# Shaping a minibinder for an ASCH domain protein

The surface this binder covers runs across several strands of the target, the loops beside them and the face of a short helix. It mixes hydrophobic side chains with polar and charged groups. The target is an ASCH domain-containing protein from Leuconostoc, and the sequence shown may be just one domain of it.

Target sequence: MNYEQVWTPLLKEFTIFSNSPRSEWQFGAAPSQLVDLVITGQKTATSSYFPAYAFDKESVPSVGQLNLILDDKLVPKVLTVNTKVTLQSYDQIGDDIAFLEGEGTRDLIYWRQVHEPFFAEVAKEIGQSFIPQDLIVTEYFKVLKIL

The binder has 93 residues, with two helices joined by a long loop.

Starting design: QEKDDERDRKEDRRIDILEKLLKEILEQIFKLNRKFLGSKSPPFPDPDEGDPDDHDGDDDDDDDDRRDDYYYFNDIYDYFSELFEDLLDLFEQ

Here is the predicted structure of the unmutated complex.
Amino acid sequence: MNYEQVWTPLLKEFTIFSNSPRSEWQFGAAPSQLVDLVITGQKTATSSYFPAYAFDKESVPSVGQLNLILDDKLVPKVLTVNTKVTLQSYDQIGDDIAFLEGEGTRDLIYWRQVHEPFFAEVAKEIGQSFIPQDLIVTEYFKVLKIL
Amino acid sequence: QEKDDERDRKEDRRIDILEKLLKEILEQIFKLNRKFLGSKSPPFPDPDEGDPDDHDGDDDDDDDDRRDDYYYFNDIYDYFSELFEDLLDLFEQ
Repeated sequence: MNYEQVWTPLLKEFTIFSNSPRSEWQFGAAPSQLVDLVITGQKTATSSYFPAYAFDKESVPSVGQLNLILDDKLVPKVLTVNTKVTLQSYDQIGDDIAFLEGEGTRDLIYWRQVHEPFFAEVAKEIGQSFIPQDLIVTEYFKVLKIL
Repeated sequence: QEKDDERDRKEDRRIDILEKLLKEILEQIFKLNRKFLGSKSPPFPDPDEGDPDDHDGDDDDDDDDRRDDYYYFNDIYDYFSELFEDLLDLFEQ
């Protein structure tokens, strides 16, 4: 899908980010539910499987990157900007990130119940077995505009 | 009538300064990002190449060299990301 018609006016409104990397994506599970959590301010971070970036030949997300987050129908719902990006092993992720991700009870136990099978499936798709020492990229972001 | 808004002119100058600082911080972040992506150090082997590791967590779990490099890179990113976030909050207010 071509999102340039959405991007063009946004980049004119947010000229500070005219040289920023841009990405359009949906959350890997329940995309409409999770993007609604971003819109309400409950979800301010998201985590992804680091080895997948090299496998897919994609750049690791950066601070200052703009994100056009899509619902389950690939419709843009919100524009965010990454304010922090960290890389740490899955087993080092704690309650602080689980809370910022804003899902369910917002604690580490719930977060691991959701994310361990999710990352295991991502690892399998790229021909790997997921282990707790695998590196996870966490993007922290702020909402710039609700669409 | 004389709504001469020296306060408005000071606020405009403050906004201009914040915008310039934000753009400069973003340029430093993007320079660091390009430097990291130019590394020839792929994060994991091709699964078809016959990984010598059997899942025992031997040397295959050694992202240590890469973690040390990334830890240093993260410290610099943390510095600029804190500045970026603080200034962005001020700019948007």

However plausible they look, all the structures and binding effects described here are computed, and none is measured. Each round makes its replacements in the current lead, the best design so far, and is compared with it. The first lead is the starting design, which has no reliably predicted placement on the target.

## Round 1: Phe84 to Trp and Glu92 to Asp

Replacing Phe84 with Trp and Glu92 with Asp, both in the binder's second helix, gives a design that comes out behind in the prediction. One replacement enlarges a ring and the other shortens an acidic side chain. Neither design docks convincingly, so contacts cannot explain the loss, and both replacements are dropped.

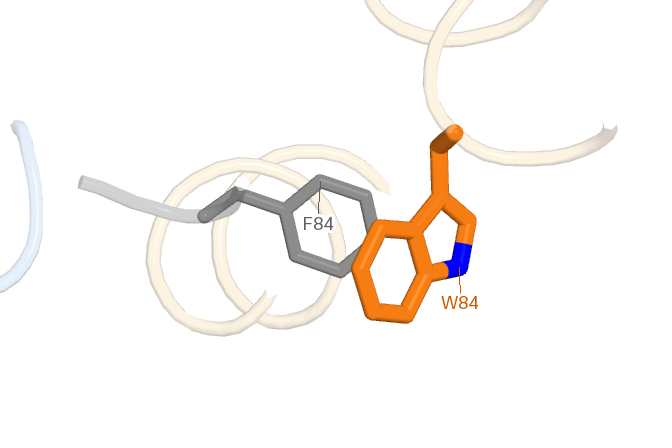
Phe84 to Trp, with the old binder laid onto the new pose and no target residue close enough to draw; close-ups show old side chains in gray, new ones in orange and target residues in blue. In every panel, a dashed line is a polar contact in that particular model; the discussion ignores those that don't recur across predictions.

## Round 2: Tyr70 to Arg

Tyr70 to Arg, in the second helix, leaves the prediction about level. Trading an aromatic ring for a flexible positive side chain still yields no dependable pose, so the tyrosine stays.

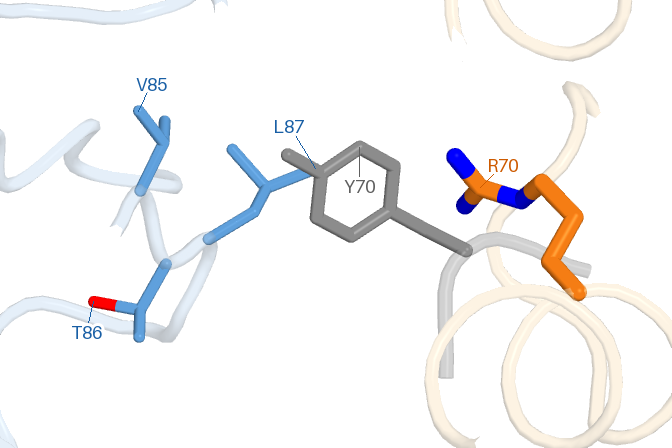
Tyr70 to Arg, with target Val85, Thr86 and Leu87.

## Round 3: Phe44 to Trp

In the binder's loop, Phe44 to Trp makes no real difference to the prediction. Placement is as uncertain with the larger ring as with the smaller, and the starting design remains the lead.

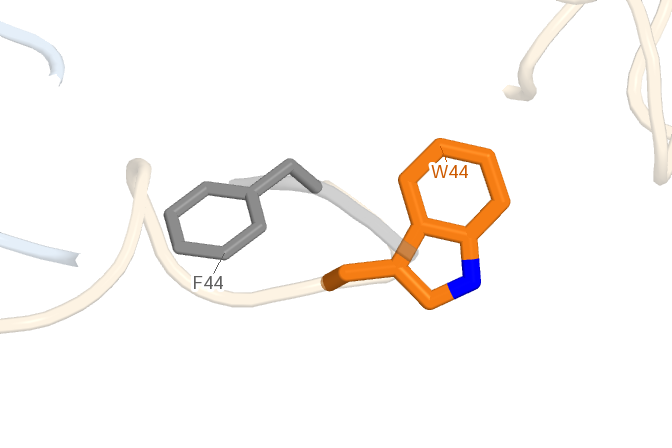
Phe44 to Trp, with the old binder laid onto the new pose and no target residue near enough to show.

## Round 4: Asn74 to Tyr and Phe91 to Tyr

With Asn74 to Tyr and Phe91 to Tyr, both in the second helix, the design comes out ahead in the prediction. A credible pose now appears, in which Tyr74 grazes target Leu87 and Tyr91 rests against target Ile16. Tyrosine can cover hydrophobic side chains while leaving its hydroxyl in water, which may suit these spots. Neither replacement is tested alone, so the credit belongs to the pair, and both are kept.

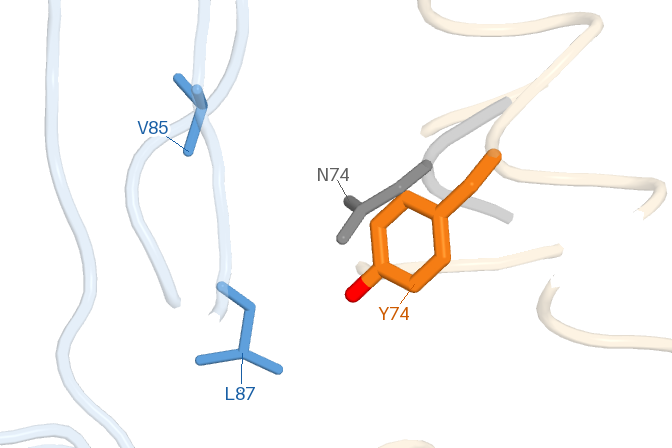
Asn74 to Tyr, with target Val85 and Leu87.

## Round 5: Ser41 to Phe

Ser41 to Phe, in the loop, moves the design ahead in the prediction. The small, polar serine makes no lasting contact, whereas phenylalanine reaches Phe50 on the target's helix. Burying two aromatic rings against each other probably gives the loop an anchor. Phe41 joins the current lead.

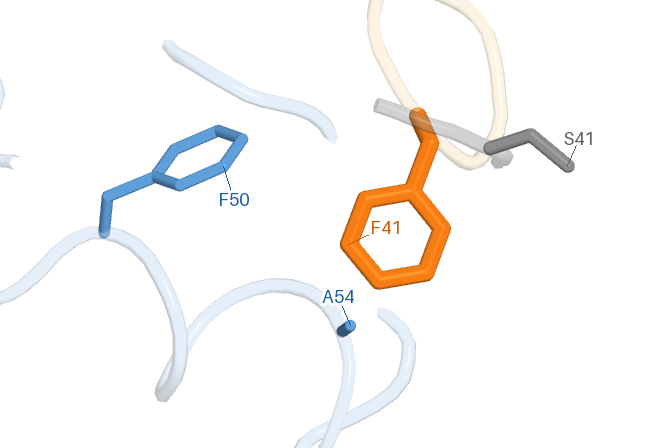
Ser41 to Phe, with target Phe50 and Ala54.

## Round 6: Leu37 to Phe

The prediction hardly moves when Leu37, in the first helix, becomes Phe. Leucine only brushes target Val60, and the ring finds no steady partner, so little is gained or lost. The lead keeps its leucine.

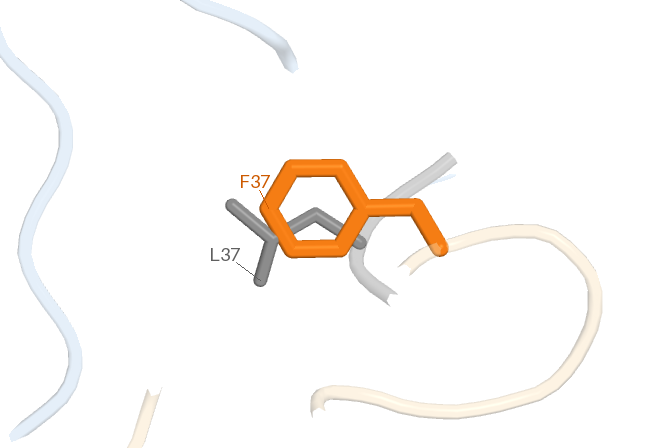
Leu37 to Phe, with no target residue close enough to draw.

## Round 7: Asn33 to His

Asn33 to His, also in the first helix, comes out ahead in the prediction. Asparagine lies against target Ser62. Histidine preserves that contact and adds a hydrogen bond to the backbone of target Val60. Its polar ring can both pack and bond, which seems to suit a loop with accessible backbone. His33 is carried forward.

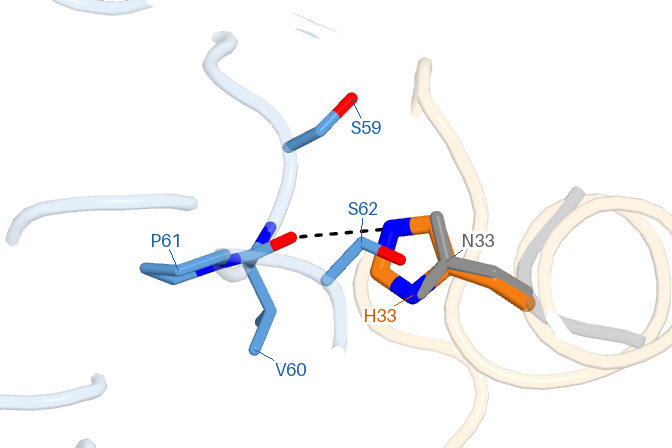
Asn33 to His, with target Ser59, Val60, Pro61 and Ser62.

## Round 8: Ile29 to Leu and Tyr77 to Trp

Together, Ile29 to Leu in the first helix and Tyr77 to Trp in the second fall behind in the prediction. Leucine meets target Val63 as isoleucine does. Tyr77, however, both covers Val63 and hydrogen-bonds to its backbone, and tryptophan gives up these contacts to lean on target Val85. The missing tyrosine hydroxyl is a plausible cause, although the two replacements cannot be separated. Neither is kept.

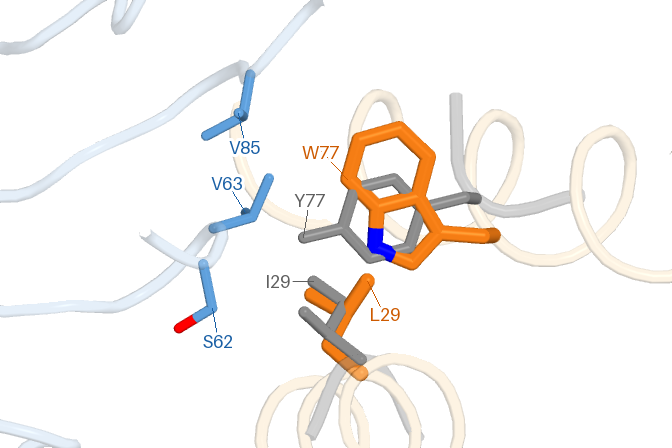
Tyr77 to Trp and Ile29 to Leu, with target Ser62, Val63 and Val85.

## Round 9: Tyr70 to Arg

Made in the current lead, Tyr70 to Arg finishes about even in the prediction. Neither side chain holds a steady contact from this second-helix position, which may be why the change in charge matters little. Tyr70 remains.

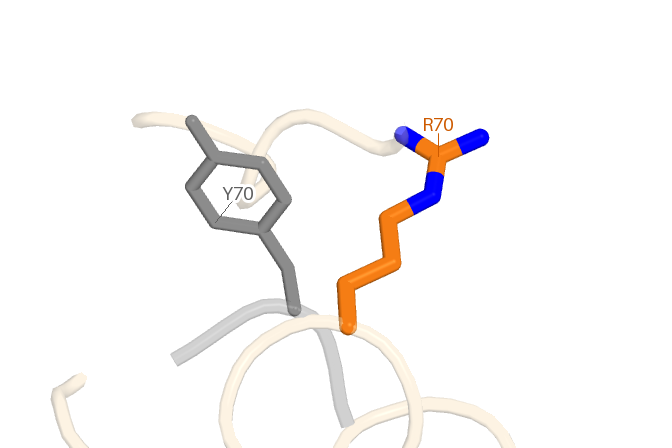
Tyr70 to Arg, with no target residue near enough to show.

## Round 10: Gly50 to Leu

Gly50 to Leu, in the binder's loop, leaves the predicted standing essentially unchanged. Neither residue engages the target, so the added hydrophobic group has nothing there to cover. Elsewhere, binder Leu26 loses touch with target Ile16 at no evident cost. The glycine is retained.

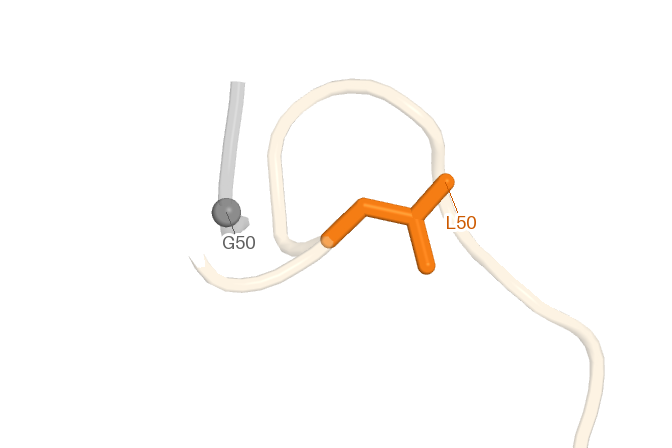
Gly50 to Leu, with no target residue in drawing range.

## Round 11: Gln28 to Lys

The design with Gln28 to Lys, in the first helix, draws level with the lead in the prediction. Like glutamine, lysine finds no regular partner on the target. Binder Phe41 picks up a contact with target Ala54, but no advantage follows and the lead stands.

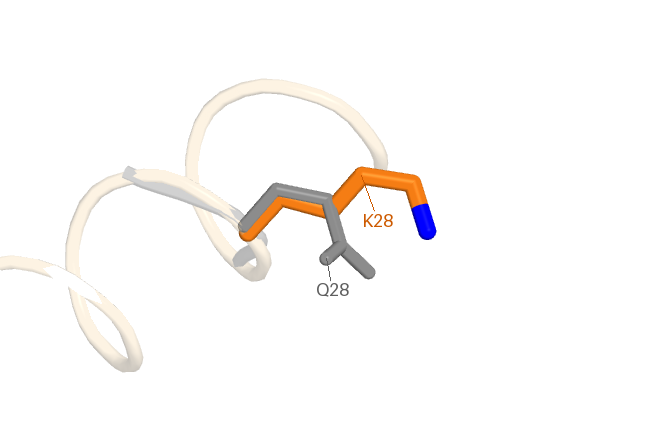
Gln28 to Lys, with no target residue close enough to draw.

## Round 12: Ile29 to Tyr

Ile29 to Tyr comes out far behind in the prediction. Locally, this first-helix position looks better connected: tyrosine keeps isoleucine's contact with target Val63, bonds to its backbone and reaches target Ser62. Binder Glu19 also bonds to target Thr15, and binder Tyr70 meets target Phe50 and Leu87.

Yet binder Leu26, Phe44 and Ser81 lose their contacts with target Ile16, Leu87 and Val63, respectively. The bulky ring may shift the whole binder into a poorer fit, so new contacts alone are an unreliable guide. Ile29 stays.

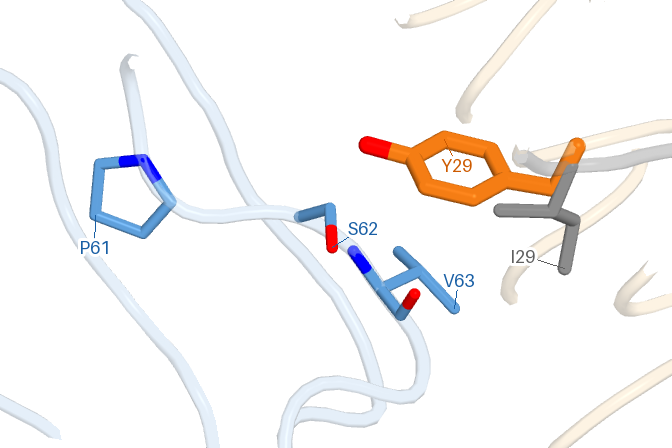
Ile29 to Tyr, with target Pro61, Ser62 and Val63.

## Round 13: Pro42 to Tyr

Pro42 to Tyr, in the loop, comes out neither ahead nor behind in the prediction. Both residues lie against target Phe50, so the larger ring apparently does a job that proline already does. The replacement is set aside.

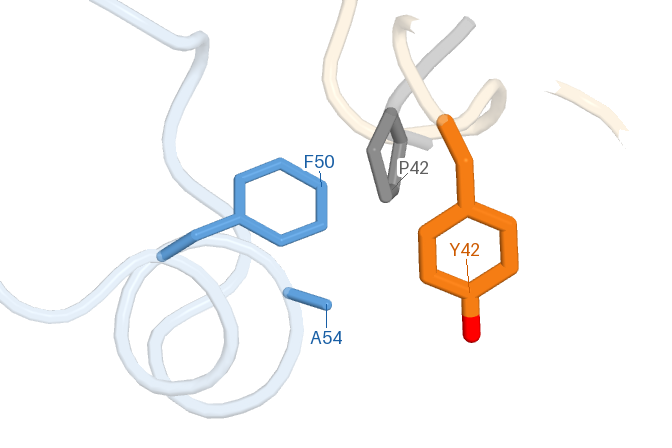
Pro42 to Tyr, with target Phe50 and Ala54.

## Round 14: Leu37 to Phe

In the current lead, Leu37 to Phe pulls ahead in the prediction. Leucine has no steady contact here, while the ring extends from the first helix to target Val60. Binder Phe41 also settles onto target Tyr53, Ala54 and Val60, although binder Phe44 leaves target Leu87. The two rings appear to form a hydrophobic cluster around Val60, and Phe37 is kept.

The same replacement is neutral in round 6, and the only sequence difference is His33. Its bond to the Val60 backbone may hold the helix where the ring can be useful.

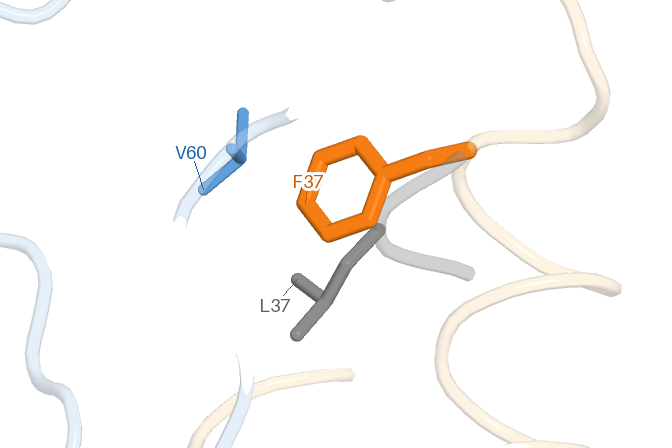
Leu37 to Phe, with target Val60.

## Round 15: Leu88 to Val

Shortening Leu88 to Val, in the second helix, puts the design behind in the prediction. Leucine lightly touches target Phe17, Val81, Thr83 and Lys142, but valine reaches only Lys142. Binder Tyr71 also loses target Leu135. The smaller side chain probably leaves a gap, and its branching near the backbone is less suited to a helix. Leu88 is retained.

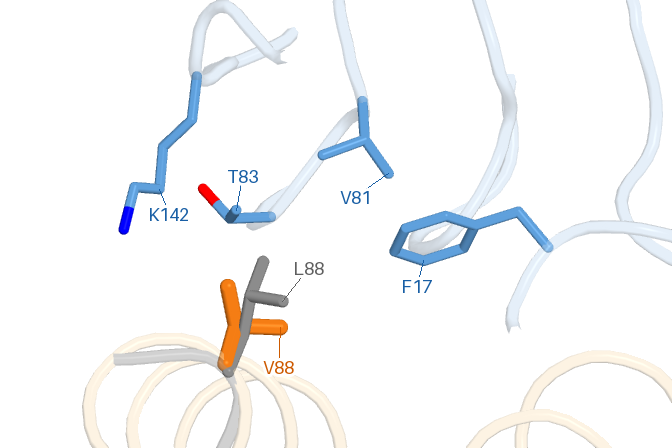
Leu88 to Val, with target Phe17, Val81, Thr83 and Lys142.

## Round 16: Phe84 to Ile

With Phe84 to Ile, the design drops far behind in the prediction. From the second helix, phenylalanine fills a hollow lined by target Phe17, Val63, Gly64, Val81 and Thr83, whereas isoleucine merely skims Val63. Contacts appear elsewhere, but others vanish, including the salt bridge from binder Asp89 to target Lys142.

Hydrophobicity alone is evidently insufficient, and the hollow seems to need a flat ring of suitable size. The setback with tryptophan in round 1 fits this view, though that paired change proves little. Phe84 stays.

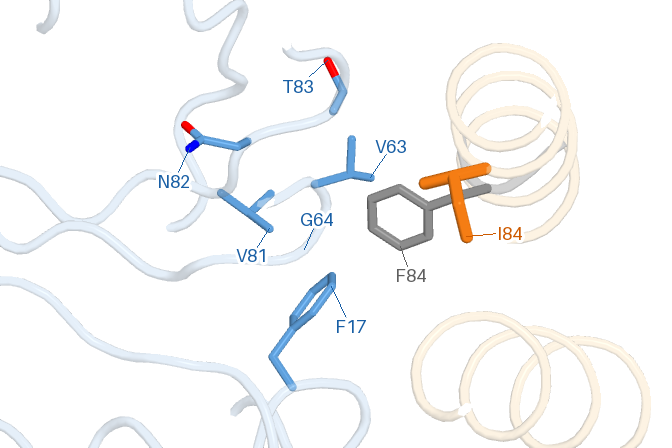
Phe84 to Ile, with target Phe17, Val63, Gly64, Val81, Asn82 and Thr83.

## Round 17: Phe44 to Tyr

Phe44 to Tyr, in the loop, ends roughly level in the prediction. Phenylalanine touches target Pro51, while tyrosine has no persistent contact. That contact therefore seems to contribute little, and the lead is unchanged.

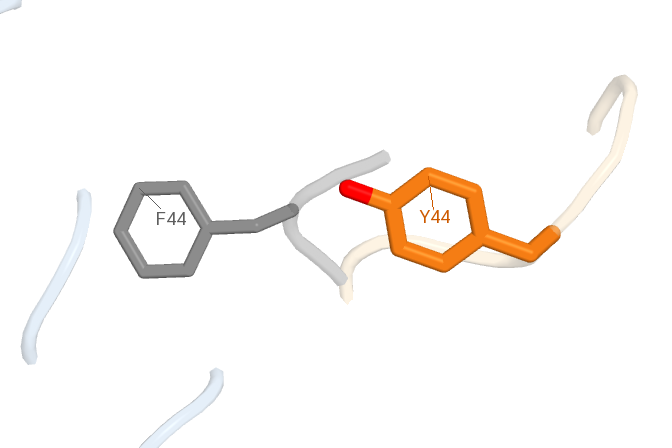
Phe44 to Tyr, with the old binder laid onto the new pose and no target residue near enough to show.

## Round 18: Phe30 to Gln

Replacing Phe30 with Gln, in the first helix, leaves the design far behind in the prediction. The ring lies across target Ser20, Pro21 and Gly64. Of these, glutamine keeps only Pro21, while forming hydrogen bonds to target Ser62 and the Val63 backbone. Small gains elsewhere accompany the retreat of binder Phe41 from target Tyr53, Ala54 and Val60. Polar groups must shed water to bond, so the new bonds probably cannot repay the lost aromatic packing. Phe30 is retained.

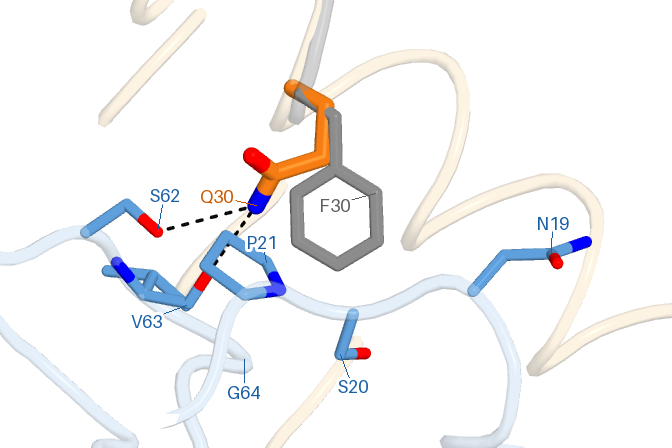
Phe30 to Gln, with target Asn19, Ser20, Pro21, Ser62, Val63 and Gly64.

## The resulting design

The best design overall is the lead from round 14, carrying Asn33 to His, Leu37 to Phe, Ser41 to Phe, Asn74 to Tyr and Phe91 to Tyr. It comes out far ahead of the start in the prediction, with a confidently modelled interface.

Final design: QEKDDERDRKEDRRIDILEKLLKEILEQIFKLHRKFFGSKFPPFPDPDEGDPDDHDGDDDDDDDDRRDDYYYFYDIYDYFSELFEDLLDLYEQ

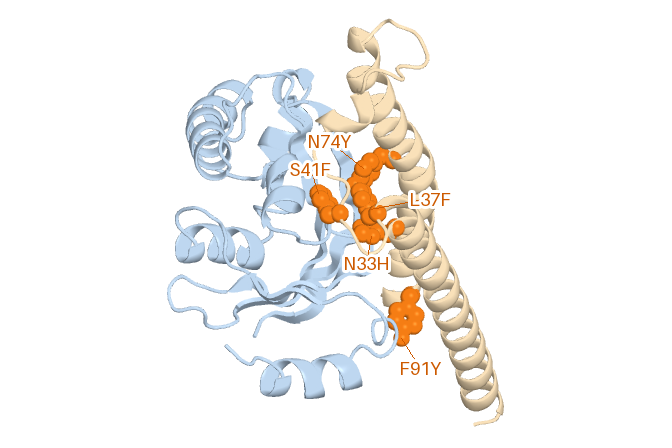
The whole final complex, with the target in pale blue, the binder in pale orange and side chains that differ from the start as orange spheres.

## What this target wants from a binder

The predictions favor aromatic rings fitted to particular surfaces. Binder Phe84 fills the hollow by target Phe17 and Val81, and Phe30 covers target Pro21 and Gly64. Phe37 and Phe41 gather around target Val60, with Phe41 extending onto the target's helix. Tyr74 on target Val85 to Leu87 and Tyr91 on target Ile16 are favored as a pair.

Along the target loop from Val60 to Val63, the predictions favor side chains that both pack and bond to the backbone, as binder His33 and, less certainly, Tyr77 do. They also favor a compact hydrophobic residue at binder position 29 and leucine's reach at 88. The model includes salt bridges from binder Asp78 to target Lys84 and from Asp89 and Glu92 to target Lys142, though their value is not tested separately.

The changes to avoid, by these predictions, are removing the rings at binder positions 30 and 84, crowding 29 with tyrosine and shortening 88. The replacements tried at 28, 42, 44, 50 and 70 offer no predicted gain.